Interviewer: A glutamate sits on a strand of our target, with an arginine and a phenylalanine nearby. The protein is the putative tRNA modification GTPase MnmE from Erysipelotrichaceae, possibly a single domain of it.

Target sequence: MFENTIAAISTSLQDGAISIIRLSGDQAIEITQKIFDRNIMNAKSHTIHYGFIIDPDKNPVDEVLISIFRAPKTYTREDIVEINCHGGTFITRKILSMALSAGADLAKPGEFTQRAFYHGRIDLSQAEAVQDMIEASNNTAATMAIHGIKGSVKKITPTFD

Starting minibinder: DDDNEIDFEDMEEAAKDPFIVKVVARHLGRSKAFRKVAKKHGLTHEEFAKKIMKKGSATVKKVMRLMAEADDDDEELEAFLQKELFQ

In silico complex, binder last:
Amino acid sequence: MFENTIAAISTSLQDGAISIIRLSGDQAIEITQKIFDRNIMNAKSHTIHYGFIIDPDKNPVDEVLISIFRAPKTYTREDIVEINCHGGTFITRKILSMALSAGADLAKPGEFTQRAFYHGRIDLSQAEAVQDMIEASNNTAATMAIHGIKGSVKKITPTFD
Amino acid sequence: DDDNEIDFEDMEEAAKDPFIVKVVARHLGRSKAFRKVAKKHGLTHEEFAKKIMKKGSATVKKVMRLMAEADDDDEELEAFLQKELFQ
């Protein structure tokens, strides 16, 4: 189980229709609750909740549908929240920023799938494909295991040091 | 709590909102049973989501409850969808 909750924009083919910010981790619901105008702390898994994302000044940012998925029957085997919003690029990035300010960490490339593998959600050949992508842009599996997944993407993305 | 999930007073009116339909269709589309029944009847996921929504909030909640309880291929959900929507 990972100690931190991650968030990212879920890039999707739903251009112009919906944008999705996804959170995964033990605090996914708690973090979303800090920026949502309806009470979701006791929401059951596989439910959808209507309301608004609100900024610190209590102004509505966007009208959203919040999808709640509670561990363990989730892609990552962790609690997952999806914030489905109307927003274009600006609003979507603002909501992500708000989730990060509320306690989430920005997900590393492939991190949702990586968590799914560590919790036994995906099989070896799916994990091997994701692992090959991660190792092509990150440090080796041994380095990952010994030092954790060090924000290695930053260190190797521009050039390998 | 239990009544915070989508429970639009007029689910037929909600089914006219493309945003709501797309979100519901995406949510339900995670179910193999949902996808299998949609394919069997030649419906897109959005068309099938609309059909479910037009049955009312109780039907939507029942489908989502069955999805939440399913482990793998959910024969109970598949049977419910066939009976409720095509009988």

What kind of evidence do we have?

Designer: Every structure and binding outcome is computed, and none is measured.

Interviewer: What does V24A/R26Y do on the binder's second helix?

Designer: Val24 grazes target Ile48, while Arg26 touches Ile20 and forms a salt bridge with that glutamate, Glu82. The modelled interaction gets weaker. Tyr26 keeps only Ile20, Ala24 has no steady partner, and binder His27 loses target His46. Either substitution could be responsible.

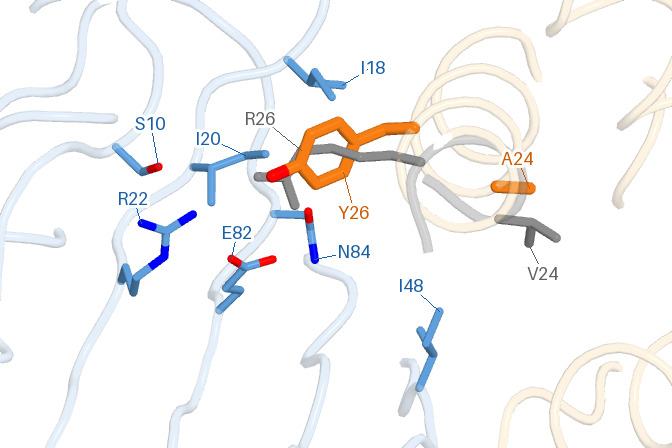
R26Y and V24A near target Ile20, Ile48 and Glu82, with old side chains gray, new ones orange and target residues blue. Dashes in these pictures mark polar contacts in a single prediction; a bond that most other predictions lack is treated as absent in the text.

Interviewer: And D1Q/E69M/D71W?

Designer: Asp1 is free, Glu69 makes a backbone hydrogen bond with target Lys73, and Asp71 pairs with its charge. Predicted binding hardly changes. Trp71 rests against Lys73, perhaps offsetting the lost polar contacts. The starting design stays.

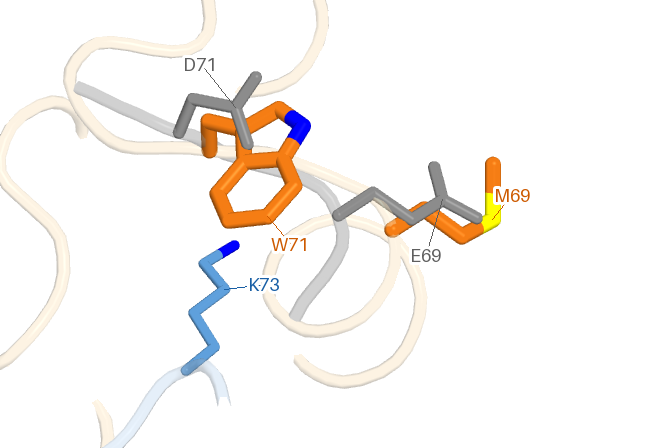
D71W and E69M beside target Lys73.

Interviewer: What about E5D, in the opening loop?

Designer: Glu5 touches target Thr47 and makes a backbone hydrogen bond with His49. The modelled interaction gets stronger, making this the best design so far. Asp5 only brushes Ile48 and His49, while binder Ile20 gains target Leu65. The contacts offer no clear explanation.

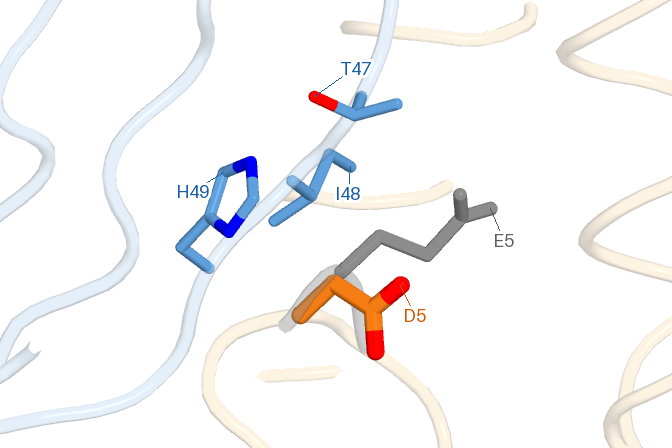
E5D near target Thr47, Ile48 and His49.

Interviewer: How does N4R/A70S fare?

Designer: Asn4 and Ala70 make backbone hydrogen bonds with target His49 and Lys73, respectively. The pair weakens the modelled interaction. Both bonds survive, leaving the decline unexplained.

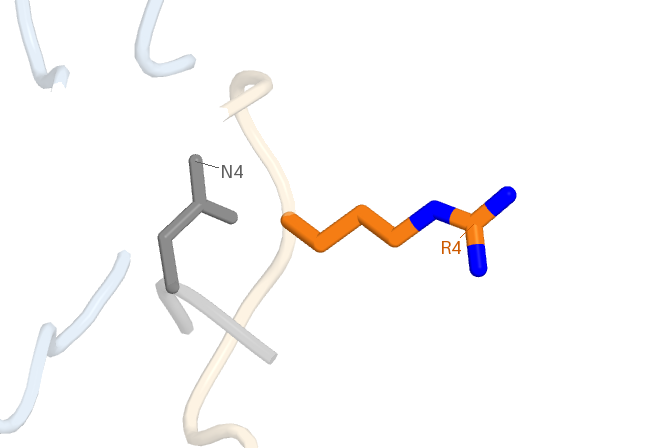
N4R, with the old binder laid onto the new pose.

Interviewer: What happens with R26H?

Designer: Arg26 lies against target Ile20 and pairs with Glu82, near the positive Arg22. Predicted strength stays level, so arginine remains. His26 touches Leu13 and Ile20. Losing the salt bridge may be balanced by new packing and less repulsion.

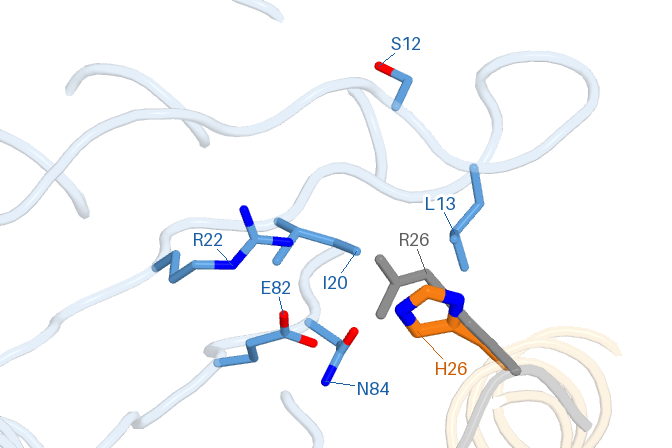
R26H among target Leu13, Ile20, Arg22 and Glu82.

Interviewer: And D3E/F19T/D71W?

Designer: Asp3 is free and Asp71 pairs with target Lys73. Phe19, on the second helix, nestles among Ile18, Leu65, Asn84, Cys85 and His86. The modelled interaction gets much weaker. Thr19 reaches only Ile18, while Trp71 touches Pro72 and Lys73. The emptied pocket is the likeliest cause, though it isn't isolated.

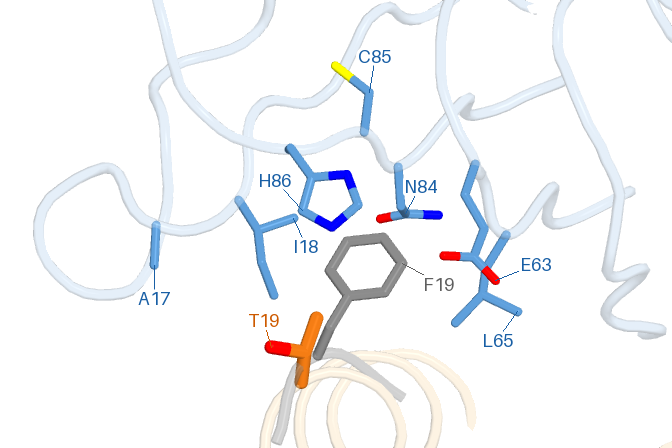
F19T facing target Ile18, Leu65, Asn84 and His86.

Interviewer: What does N4F do?

Designer: Asn4 has its backbone bond with target His49. With phenylalanine, the modelled interaction weakens. The bond disappears and the ring merely skims Ser45, His46 and Thr47, suggesting the loop shifts without finding a snug fit.

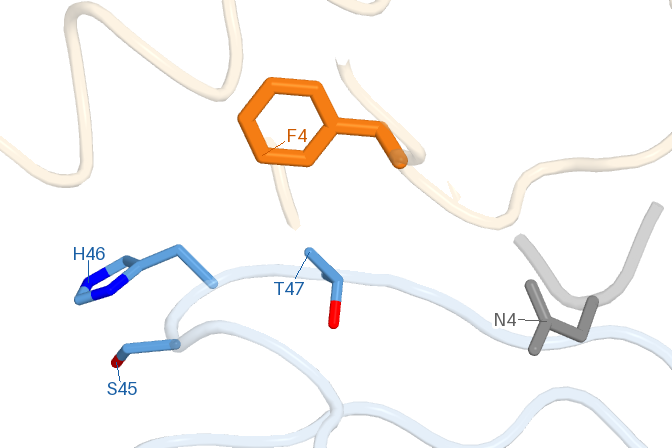
N4F near target Ser45, His46 and Thr47, with the old binder laid onto the new pose.

Interviewer: How about H27M/M64H/A68D?

Designer: His27, on the second helix, hydrogen-bonds to target Ser67 and the His46 backbone. On the fifth, Met64 touches Ile48, and Ala68 meets Ser45 and His46. Predicted binding becomes far weaker. Met27 fills the space but makes neither bond, His64 takes over the His46 backbone, and Asp68 makes only glancing contact. Lost bonding and poorer packing may both contribute.

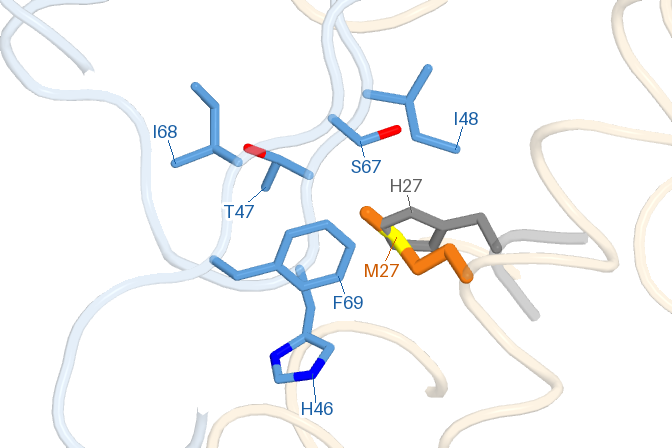
H27M among target His46, Ile48, Ser67 and Phe69.

Interviewer: And R30K/A70G?

Designer: Arg30, further along the second helix, touches target Phe69 and pairs with Glu82 near Arg22. Ala70 has its backbone bond with Lys73. The modelled interaction strengthens, and both substitutions join the best design so far. Those contacts persist, and binder His27 settles against target Ser67. Little else changes, so the cause is uncertain.

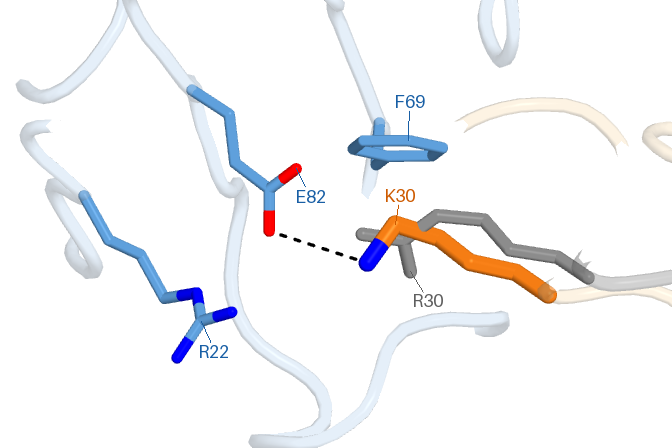
R30K beside target Arg22, Phe69 and Glu82.

Interviewer: What comes of F8R/F19M/E69D?

Designer: Phe8 has no steady partner, Phe19 fills its pocket, and Glu69 bonds through the backbone with target Lys73. The result is a much weaker modelled interaction. Met19 retains only Ile18 and His86, and the opening loop loses bonds with Ile48 and His49. A flexible chain may replace the ring poorly, but Arg8 or Asp69 could also matter.

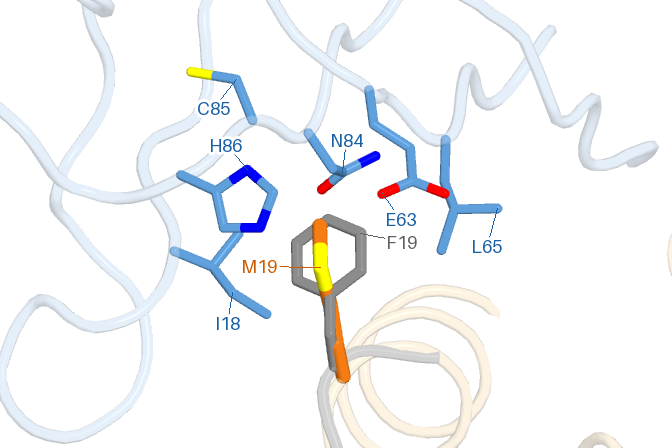
F19M near target Ile18, Leu65 and His86.

Interviewer: What about N4H?

Designer: Asn4 touches target His49 and keeps its backbone bond there. The modelled interaction is essentially unchanged, and asparagine stays. His4 leans on Arg38 instead, so the His49 bond seems replaceable.

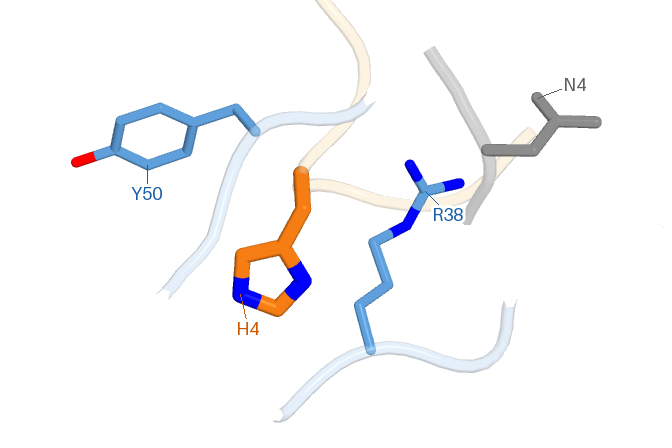
N4H near target Arg38 and Tyr50, with the old binder laid onto the new pose.

Interviewer: And K30S?

Designer: Lys30 touches target Phe69 and pairs with Glu82. This design's modelled interaction is weaker. Ser30 makes no lasting contact, probably because it is too short to reach either.

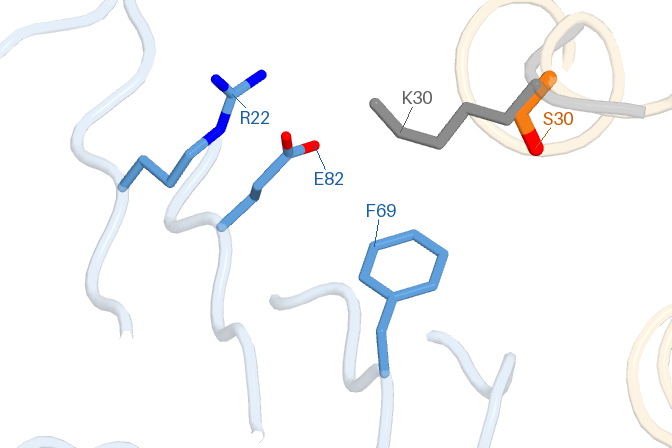
K30S facing target Arg22, Phe69 and Glu82.

Interviewer: How does R26K/K30Y/M67W turn out?

Designer: Arg26 and Lys30 both pair with target Glu82 near Arg22, and Met67, on the fifth helix, touches His46. The modelled interaction gets stronger, giving a new best design so far. Lys26 keeps the salt bridge and hydrogen-bonds to Asn84. Tyr30 bonds with Arg22 and Glu82, lies against Phe69, Pro158 and Phe160, and makes a backbone bond with Phe160. Trp67 adds Phe69 and Lys73. Broader aromatic packing and less crowding of positive charge plausibly help, but no substitution can take sole credit.

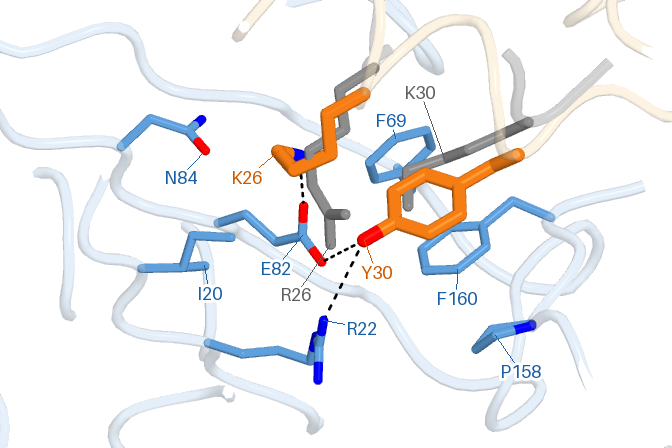
K30Y and R26K among target Arg22, Phe69, Glu82, Asn84 and Phe160.

Interviewer: What does H27L do to that design?

Designer: His27 bonds with target Ser67 and the His46 backbone, also touching Thr47, Ile48 and Phe69. Leucine makes the modelled interaction weaker. It keeps only Ile48 and Phe69, and binder Tyr30 loses its backbone bond with target Phe160. Histidine's polar ring probably helps position the helix.

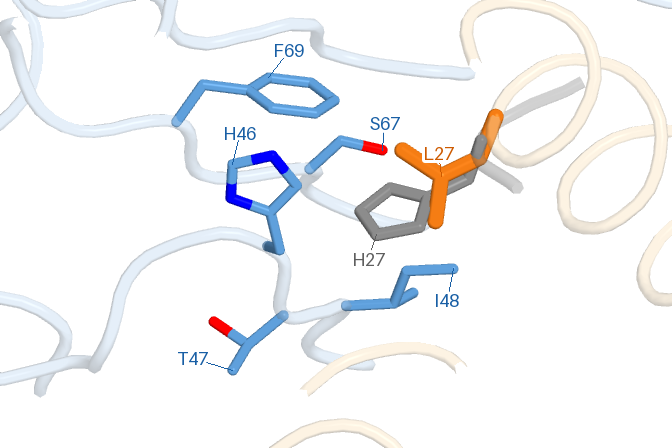
H27L among target His46, Ile48, Ser67 and Phe69.

Interviewer: And K26R/H27E?

Designer: Lys26 engages target Ile20, Glu82 and Asn84, while His27 holds His46 and Ser67. Predicted binding weakens. Glu27 bonds with Ser67 and Asn84 but loses His46 and sits near the negative Glu82, while Arg26 approaches the positive Arg22. The lost bond or either repulsion could contribute.

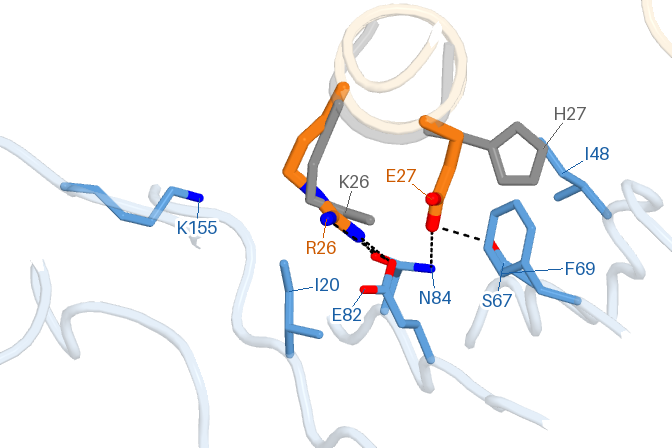
H27E and K26R near target Ser67, Phe69, Glu82 and Asn84.

Interviewer: What about D3A/H27L/D74N?

Designer: Asp3 is free, His27 has those same bonds, and Asp74 forms a salt bridge with target Lys73. The modelled interaction comes out weaker. Leu27 again drops both bonds, Asn74 has no partner, and binder Tyr30 leaves target Pro158 and Phe160. Given its effect alone, leucine may account for this.

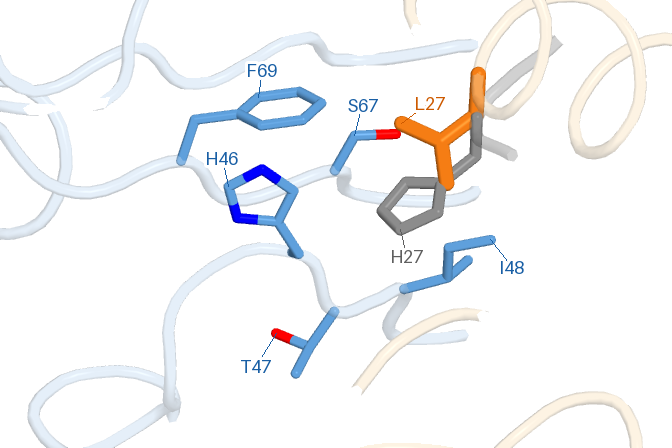
H27L near target His46, Ser67 and Phe69.

Interviewer: How does F19Y/D71E compare?

Designer: Phe19 touches target Ile18, Leu65, Cys85 and His86, and Asp71 grazes Lys73. Modelled strength holds steady, so neither substitution is kept. Tyr19 retains most of the pocket and bonds to the Leu65 and Asn84 backbones. The ring seems to matter more than an added hydroxyl.

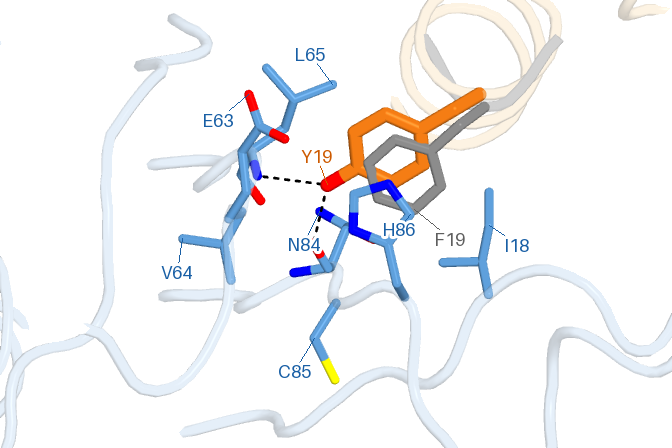
F19Y among target Ile18, Leu65, Asn84 and His86.

Interviewer: And D74H?

Designer: Asp74, in a loop, pairs with target Lys73. There is no real change in the modelled interaction, and aspartate stays. His74 touches Asp161 instead, and binder Trp67 reaches target Phe160, possibly compensating for the salt bridge.

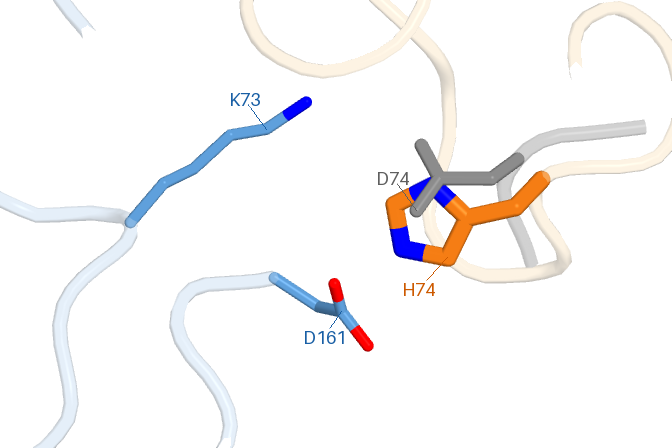
D74H near target Lys73 and Asp161.

Interviewer: Which design is best overall?

Designer: The one carrying E5D/R26K/K30Y/M67W/A70G, where Tyr30 replaces the original arginine by way of lysine. Its modelled interaction is far stronger than the starting design's, and the interface is confidently predicted.

Final sequence: DDDNDIDFEDMEEAAKDPFIVKVVAKHLGYSKAFRKVAKKHGLTHEEFAKKIMKKGSATVKKVMRLWAEGDDDDEELEAFLQKELFQ

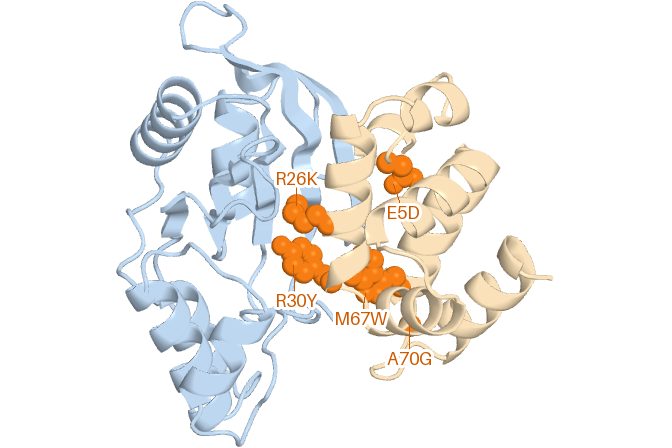
The final complex, with the target pale blue, the binder pale orange and side chains that differ from the start as orange spheres.

Interviewer: So what does this target want from a binder?

Designer: The predictions favor a second helix laid across the target's strands. Binder position 19 suits an aromatic ring against target Ile18, Leu65 and His86. Position 27 favors histidine, bonding with Ser67 and the His46 backbone. Position 30 needs enough reach for Phe69 and Glu82, and tyrosine extends to Phe160. It comes together with Lys26 near target Glu82 and Trp67 against His46 and Phe69, so their separate contributions are unknown.

The predictions discourage losing the ring at 19, replacing His27, shrinking position 30 to serine or putting phenylalanine at 4. Salt bridges with target Lys73 appear dispensable.